# Shaping a nanobody against a clostridial rhodanese homology domain

A phenylalanine on a helix, with isoleucines and arginines nearby, marked the binding site on this target, a rhodanese homology domain from Clostridium. The binder was a nanobody of 116 residues. All structures and binding effects described here were computed and would need experiments to confirm them.

Target sequence: MNSLTSDEMTIKADDLDKLIDKINLIDIREDYEYDEGHVKGAKNIPMNDLIQEPEEYLDINEKYYIICHSGRRSDFTCRILRDAGYNVVDVLYGTEGYPGDLEIE

Starting nanobody: QVQLVESGGGLVQPRGSLRLSCAASGFTDSIHYVSWYRQAPGKEREMVSTILIRGNFTNYSDSVKGRFTISRDNAKNTVYLHMNSLKPEDTAVYYCNAVTDDEDPWGQGTQVTVSS

In silico complex, binder last:
């Protein structure tokens, strides 16, 4: 079967670059935080919007990586989404832990 | 820093009601969400309910859905847990926890005892 981190529910932010062009990355911070700098390719869906209506943003058959500032919000969000049946990976340490350049806007 | 103080616990009869309060002070604008947890003697601390400080999301454990309601008053920097239809198995120390980017402080806890 698919062994792509299948036993892993998390990934460290500093390991993210190797996957960045191949994954669905969701930044759950507020829009002003996202605008101040975010990982390239991340789509901004604030935590409150995402967990209230995940079906508006997520396909149950797809895998998503969830990132926030430090990993605290993403840990909580991933627990909620997994309980609802979504395939999500929590990005530990957030944008704070990301070693690459952040995009602005 | 954020400090949390719980209040409102006490002894109550089965099917009774209580309202717990979690008052926050310090850098309260940094709080993303607040959760109530509880710990019965000899058991692991378990999540009861969570509320986002901004937005409309609330969440409940299966054991309390329909009986407990979490709410907030941001002007008072206070989160409430309204507990109805209380059962002996709800007996526990109830703690509030706030999560910020830098810290997740806990309150000291407030005892809820539902007589059997």
């Amino acid at each position: 079967m698919n062994s792509l981190t299948s036993d892993e529910m998390t990934i460290k932010a500093d390991d993210l670059d190797k996957l960045i062009d191949k994954i669905n990355l969701i930044d759950i911070r507020e829009d002003y935080e996202y605008d101040e700098g975010h990982v390239k390719g991340a789509k901004n869906i604030p935590m409150n919007d995402l967990i209230q209506e995940p079906e508006e943003y997520l396909d149950i058959n797809e895998k998503y990586y969830i990132i926030c500032h430090s990993g605290r919000r993403s840990d909580f969000t991933c627990r909620i989404l997994r309980d609802a049946g979504y395939n999500v990976v929590d990005v530990l340490y957030g944008t704070e832990g990301y070693p690459g350049d952040l995009e602005i806007e | 820093q954020v400090q949390l103080v719980e209040s409102g616990g006490g002894l109550v009869q089965p099917r009774g009601s209580l309202r717990l309060s979690c008052a926050a002070s310090g850098f309260t604008d940094s709080i993303h969400y607040v959760s109530w947890y509880r710990q019965a003697p000899g058991k692991e601390r378990e999540m009861v309910s969570t509320i986002l400080i901004r937005g409309n999301f609330t969440n409940y454990s299966d054991s309390v859905k329909g009986r407990f309601t979490i709410s907030r008053d941001n002007a008072k920097n206070t989160v409430y847990l309204h507990m109805n239809s209380l059962k002996p198995e709800d007996t526990a120390v109830y703690y509030c926890n706030a999560v910020t980017d830098d810290e997740d402080p806990w309150g000291q806890g407030t005892q809820v005892t539902v007589s059997s």

Residues were numbered sequentially along each chain, not by an antibody scheme. In the starting model, the binder's CDR1 touched target Arg73 and Phe76, CDR2 met target Asn48, Ile51, Phe76 and Ile80, and the acidic CDR3 lay along target His69, Ser70, Arg72 and Arg73.

## 1. F57S and V99D

With F57S and V99D, the binder was predicted to bind far less avidly than the starting design. Binder Phe57 had covered target Ile51, Phe76 and Ile80, and binder Val99 had rested against target Arg72. The variant could not be placed reliably, perhaps because both mutations removed nonpolar surface.

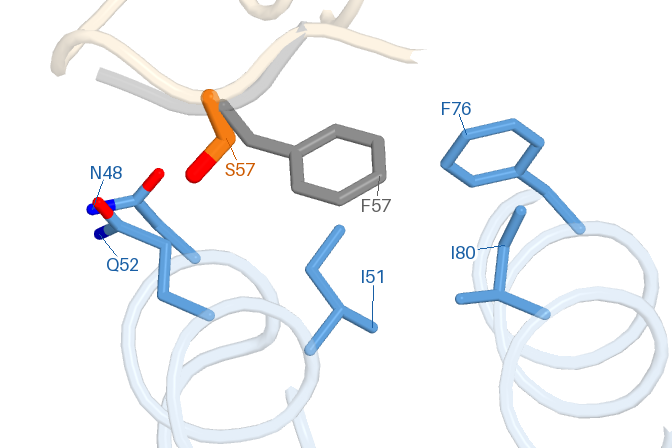
F57S laid onto the earlier pose near target Ile51, Phe76 and Ile80, with the old side chain gray, the new one orange and target residues blue. Throughout, dashed lines are the polar contacts of just the one model drawn; only those that persist from model to model count as bonds in the text.

## 2. L52V and D101F

With L52V and D101F in place, predicted binding fell. Binder Leu52 had touched target Asn48, while binder Asp101 had formed a salt bridge with target Arg73 and backbone hydrogen bonds to Ser70 and Arg72. The new pose was uncertain, but phenylalanine could not have supplied that salt bridge.

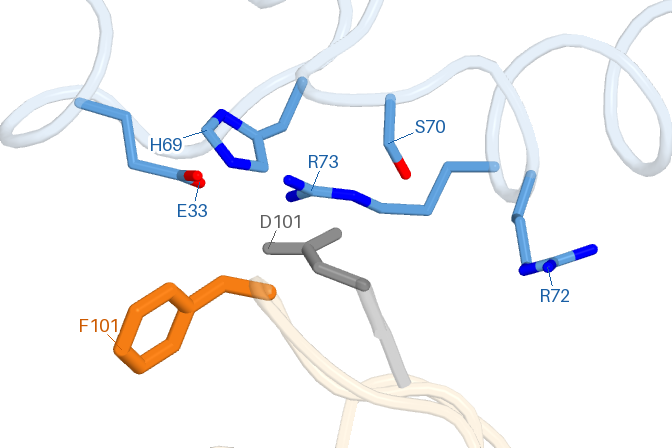
D101F beside target His69, Ser70, Arg72 and Arg73.

## 3. Y33K and E103P

The computed affinity conferred by Y33K and E103P trailed far behind that of the starting design. Binder Tyr33 had leaned on target Phe76, whereas binder Glu103 had only grazed target Arg72. No dependable pose emerged; a charge beside the target's ring or a proline constraining CDR3 could have been responsible.

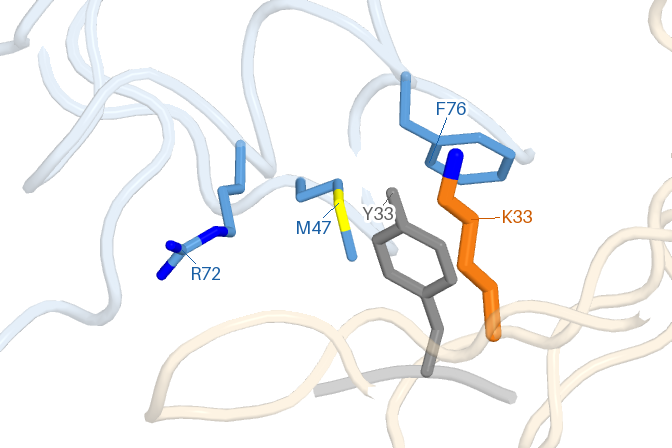
Y33K beside target Met47, Arg72 and Phe76.

## 4. F57T and E103W

With F57T and E103W, the target was engaged far worse in the model than by the starting design. The binding position was unresolved. Like serine, threonine probably left the hydrophobic patch under binder Phe57 poorly covered, though the bulky new tryptophan may also have mattered.

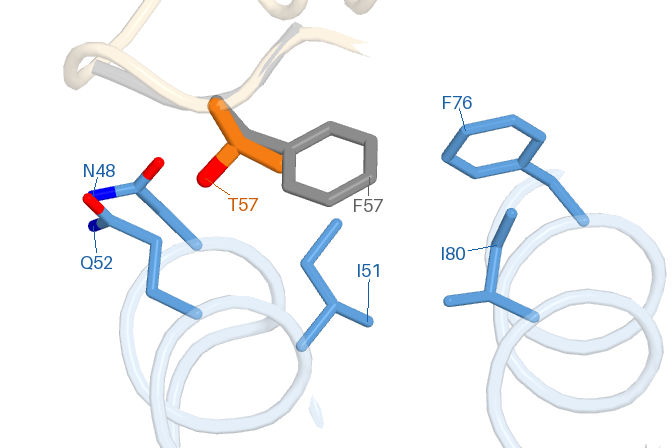
F57T laid onto the earlier pose near target Ile51, Phe76 and Ile80.

## 5. H32D and Y33L

Introducing H32D and Y33L gave looser predicted binding. The mutations removed the binder rings that had met target Arg73 and Phe76, respectively. Without a trustworthy pose, it remained unclear what the replacements touched.

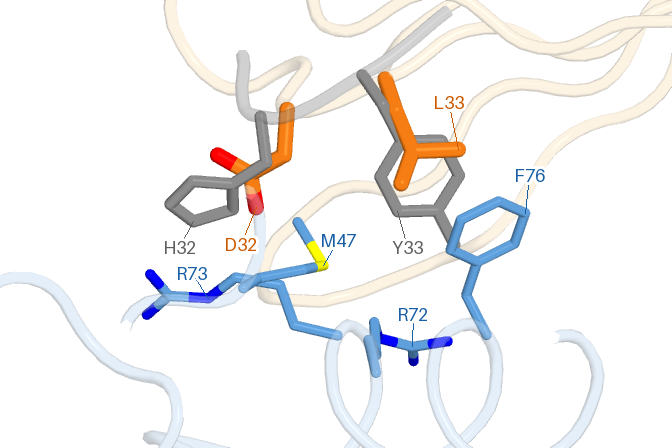
H32D and Y33L beside target Arg73 and Phe76.

## 6. H32W and F57Y

With H32W and F57Y, the binder was expected to bind far more avidly, and this became the best design so far. Where binder His32 had touched only target Arg73, the broader Trp32 also reached target Glu30 and Met47. Binder Tyr57 retained the packing against target Ile51, Phe76 and Ile80. The added contacts pointed toward the tryptophan, but neither mutation was tested alone.

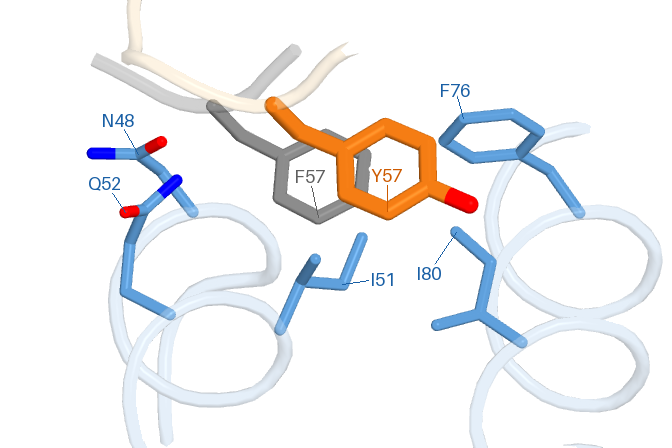
F57Y beside target Ile51, Phe76 and Ile80.

## 7. T50L and D102Y

With T50L and D102Y in place, modelled binding fell. Binder Leu50 met target Phe76 as threonine had. Binder Tyr102 kept the backbone hydrogen bond to target Arg72, removed a negative charge near target Glu96, and packed against and hydrogen-bonded with target His69 and Glu96. These apparently favorable contacts did not explain the decline.

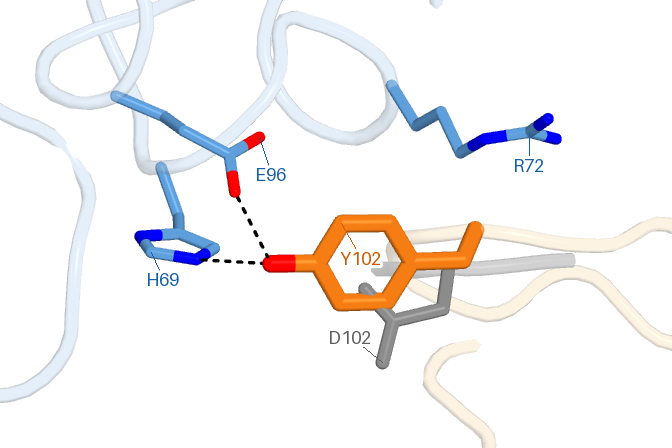
D102Y beside target His69, Arg72 and Glu96.

## 8. W32Y and E103N

The predicted affinity with W32Y and E103N lagged far behind that of the best design so far. Binder Tyr32 gained a hydrogen bond to target Arg73 but no longer reached target Glu30 or Met47, while binder Asn103 still only brushed target Arg72. Binder Asp101 also lost its contacts with target His69, Ser70 and Arg73, suggesting that CDR3 had been unsettled.

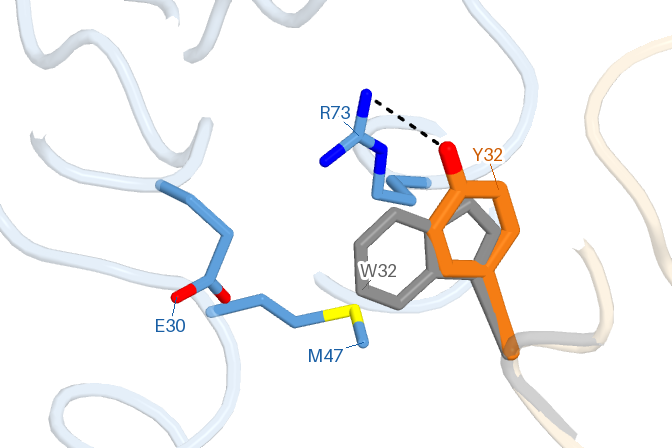
W32Y beside target Glu30, Met47 and Arg73.

## 9. N56S, T100D and D101T

With N56S, T100D and D101T, computed engagement was far worse than for the best design so far. Binder Ser56 gained a hydrogen bond to target Gln52, but binder Asp100 found no stable partner. Binder Thr101 merely skimmed target His69, giving up the salt bridge to Arg73 and the backbone bonds to Ser70 and Arg72. An acid one position earlier apparently could not replace that network.

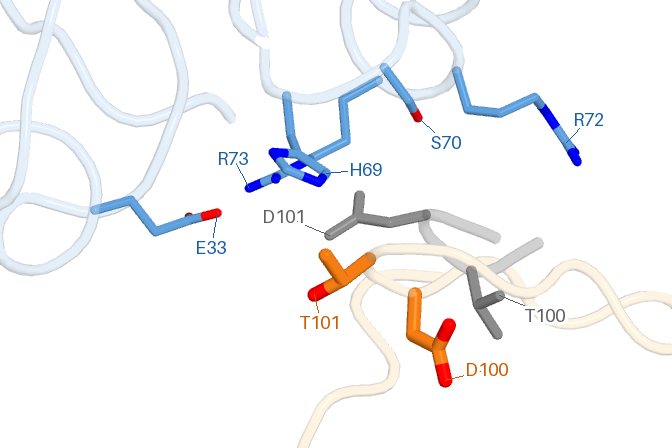
T100D and D101T beside target His69, Ser70, Arg72 and Arg73.

## 10. T100V and D102K

Introducing T100V and D102K gave much looser predicted binding. Binder Thr100 had scarcely reached target Arg72, to which binder Asp102 had made a backbone hydrogen bond. Lysine might have suited nearby target Glu96 yet been repelled by the arginine; the pose was too uncertain to tell.

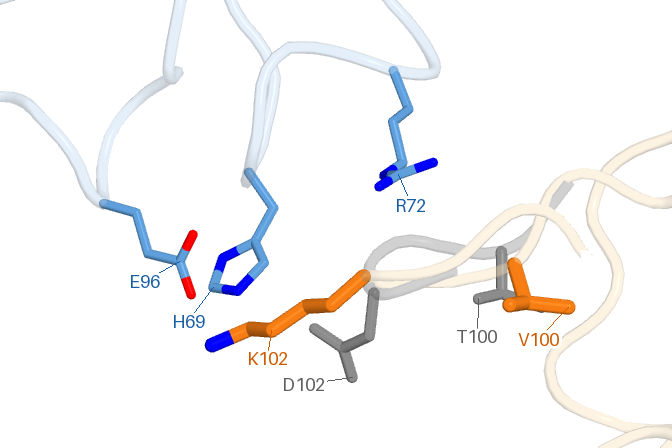
T100V and D102K laid onto the earlier pose near target His69, Arg72 and Glu96.

## 11. L52I and D104E

With L52I and D104E, the binder was predicted to bind more avidly, and both mutations were carried forward. Binder Ile52 traded leucine's contact with target Asn48 for Ile51 and Phe76, plausibly better partners for a nonpolar side chain. The longer binder Glu104 kept the salt bridge to target Arg72 and added packing there. These gains seemingly outweighed lost contacts from binder Trp32 to target Met47 and binder Asp102 to target Arg72.

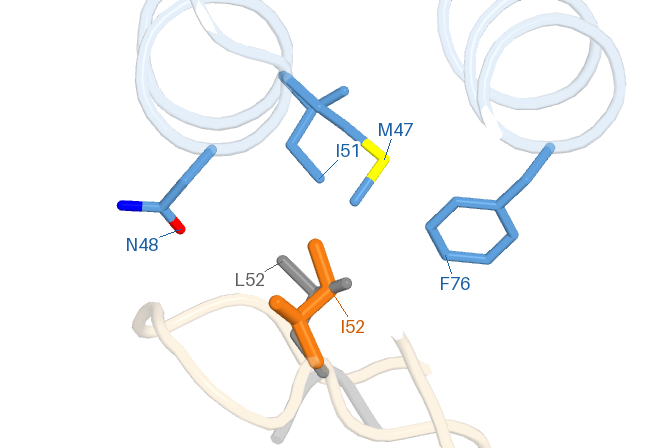
L52I beside target Asn48, Ile51 and Phe76.

## 12. Y33K, I52M and Y57F

With Y33K, I52M and Y57F in place, computed binding fell steeply. Binder Met52 extended to target Met47 and Asn48, and binder Phe57 kept tyrosine's partners, but binder Trp32 exchanged target Glu30 for other neighbors. Binder Lys33 lay against target Phe76, where burying a charge may have been costly, consistent with variant 3.

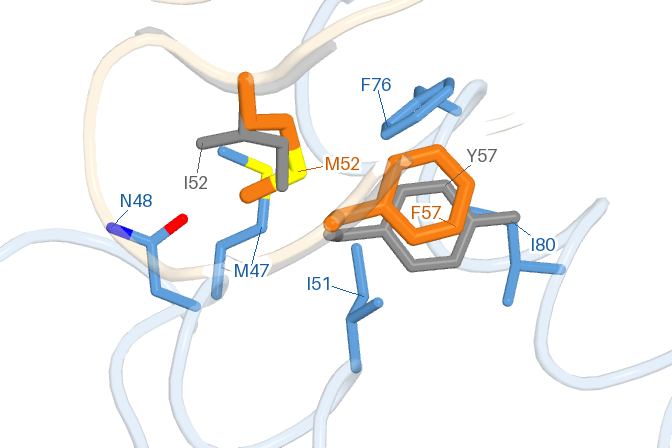
I52M and Y57F beside target Met47, Ile51, Phe76 and Ile80.

## 13. W32F, I52L and D102P

The modelled affinity conferred by W32F, I52L and D102P trailed that of the best design so far by a wide margin. Binder Phe32 missed target Glu30, and binder Leu52 missed target Ile51. Binder Pro102 touched target His69 but may have distorted its own loop, since neighboring Asp101 lost its backbone bonds to target Ser70 and Arg72.

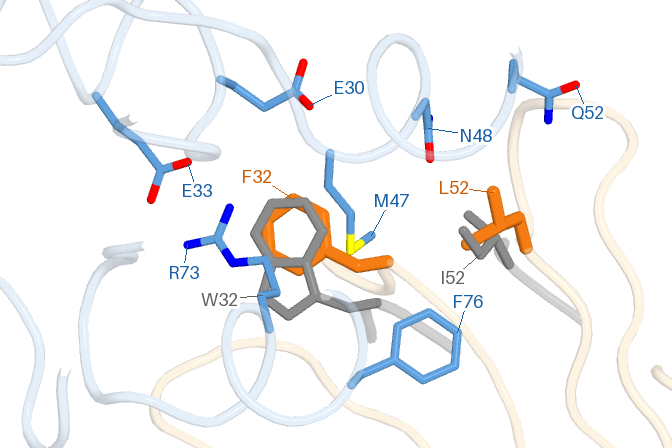
W32F and I52L beside target Glu30, Arg73 and Phe76.

## 14. W32Y, Y33F and V99Y

With W32Y, Y33F and V99Y, predicted engagement was far worse than for the best design so far. No reliable arrangement was found. Possible causes included losing binder Trp32's reach to target Glu30 and crowding target Arg72 with a ring where binder Val99 had sat.

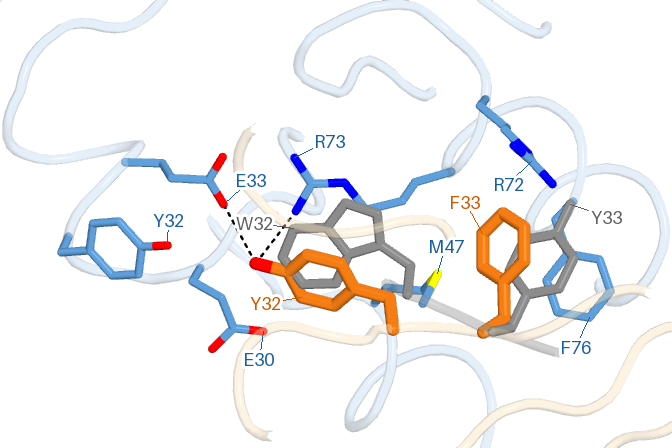
W32Y and Y33F beside target Glu30, Arg73 and Phe76.

## 15. N56V and Y57D

Introducing N56V and Y57D led to far looser computed binding. Binder Asn56 had made a backbone hydrogen bond to target Asn48, and binder Tyr57 had covered target Ile51, Phe76 and Ile80. The new geometry was doubtful, but a carboxylate seemed ill suited to that oily surface.

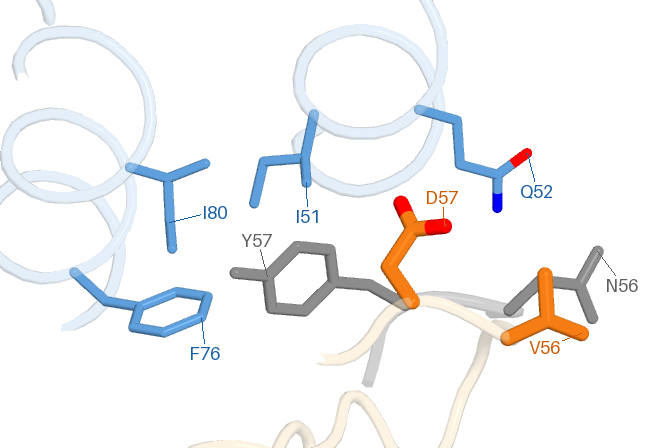
N56V and Y57D beside target Ile51, Gln52, Phe76 and Ile80.

## 16. Y33V, T50F and Y57I

With Y33V, T50F and Y57I, the binder was expected to bind more avidly, and all three were kept. Binder Phe50 took over the patch of target Ile51, Phe76 and Ile80, while binder Ile57 met target Gln52 instead. The smaller binder Val33 touched target Met47 and Phe76, perhaps leaving room for the new ring. The binder's framework also joined in: its Tyr37 hydrogen-bonded to target Arg79, and its own Met47 rested on target Phe76 and Ile80.

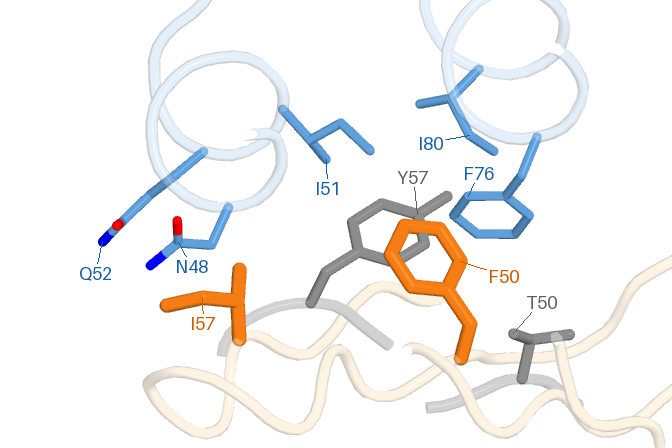
T50F and Y57I beside target Ile51, Gln52, Phe76 and Ile80.

## 17. R54N and D102S

With R54N and D102S in place, predicted binding dropped. Binder Arg54 had formed a salt bridge with target Glu30 and a backbone bond to target Asn48; its short, neutral replacement only packed against Asn48. Binder Ser102 lost the backbone bond to target Arg72. The pose shifted and binder Tyr37 left target Arg79, suggesting that these polar links had helped orient the nanobody.

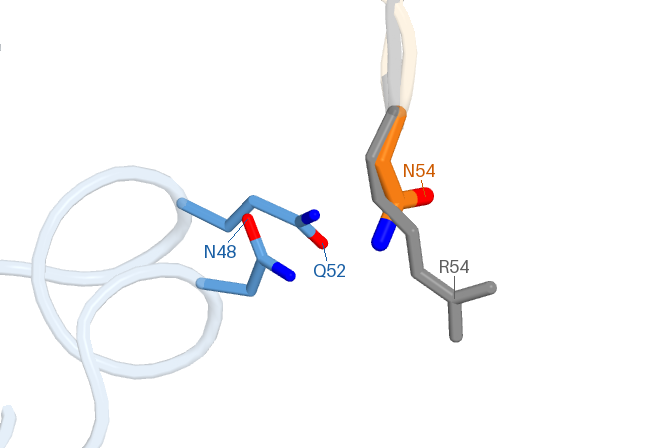
R54N near target Asn48 and Gln52, with the old binder laid onto the new pose.

## 18. W32Y and V33Y

The computed affinity with W32Y and V33Y fell far short of that of the best design so far. Binder Tyr32 again hydrogen-bonded to target Arg73 without reaching Glu30. Binder Tyr33 kept valine's partners but may have crowded binder Phe50, and framework contacts with target Arg79 and Ile80 disappeared.

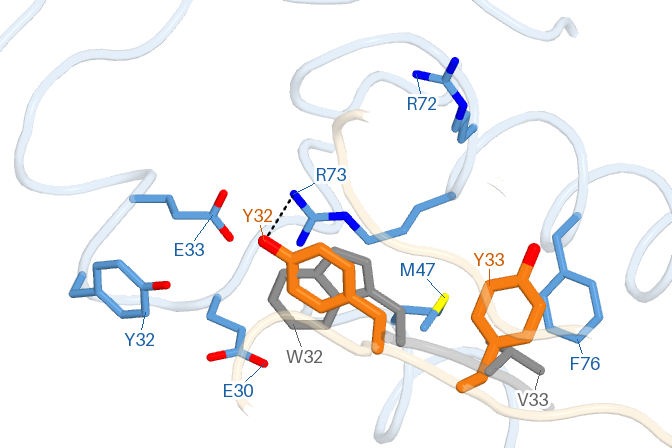
W32Y and V33Y beside target Glu30, Met47, Arg73 and Phe76.

## The resulting design

Variant 16 was the best overall and was predicted to bind far better than the start, from which it differed by H32W, Y33V, T50F, L52I, F57I and D104E.

Final nanobody: QVQLVESGGGLVQPRGSLRLSCAASGFTDSIWVVSWYRQAPGKEREMVSFIIIRGNITNYSDSVKGRFTISRDNAKNTVYLHMNSLKPEDTAVYYCNAVTDDEEPWGQGTQVTVSS

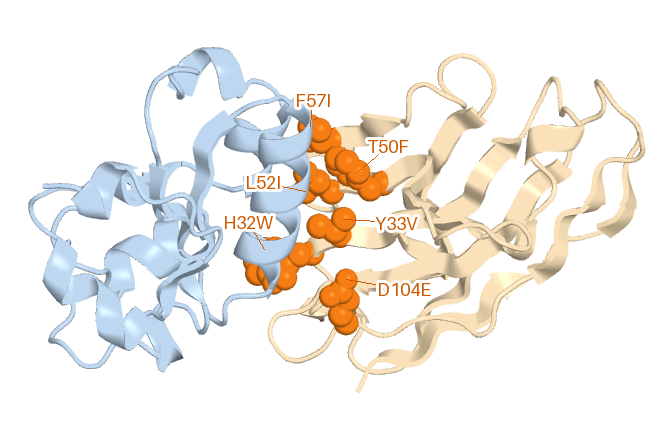
The final complex, with the target pale blue, the binder pale orange and side chains that differ from the start as orange spheres.

## What the target wanted from a binder

The predictions favored an aromatic ring over target Ile51, Phe76 and Ile80, supplied first from binder position 57 and finally by Phe50, alongside aliphatic residues at 33, 52 and 57. They also favored binder Trp32 spanning target Glu30 and Arg73. Around this core, the preferred design paired binder Arg54 with target Glu30, binder Asp101 with target Arg73, and binder Glu104, in the final pose, with target Arg79. Backbone hydrogen bonds tied CDR3 to target Ser70 and Arg72.

The models disfavored variants with smaller rings in place of binder Trp32, lysine at 33, small polar or acidic residues at 57 while it covered the hydrophobic patch, or replacements for Asp101 or Asp102. Because every variant combined mutations, these preferences remained inferences about individual positions.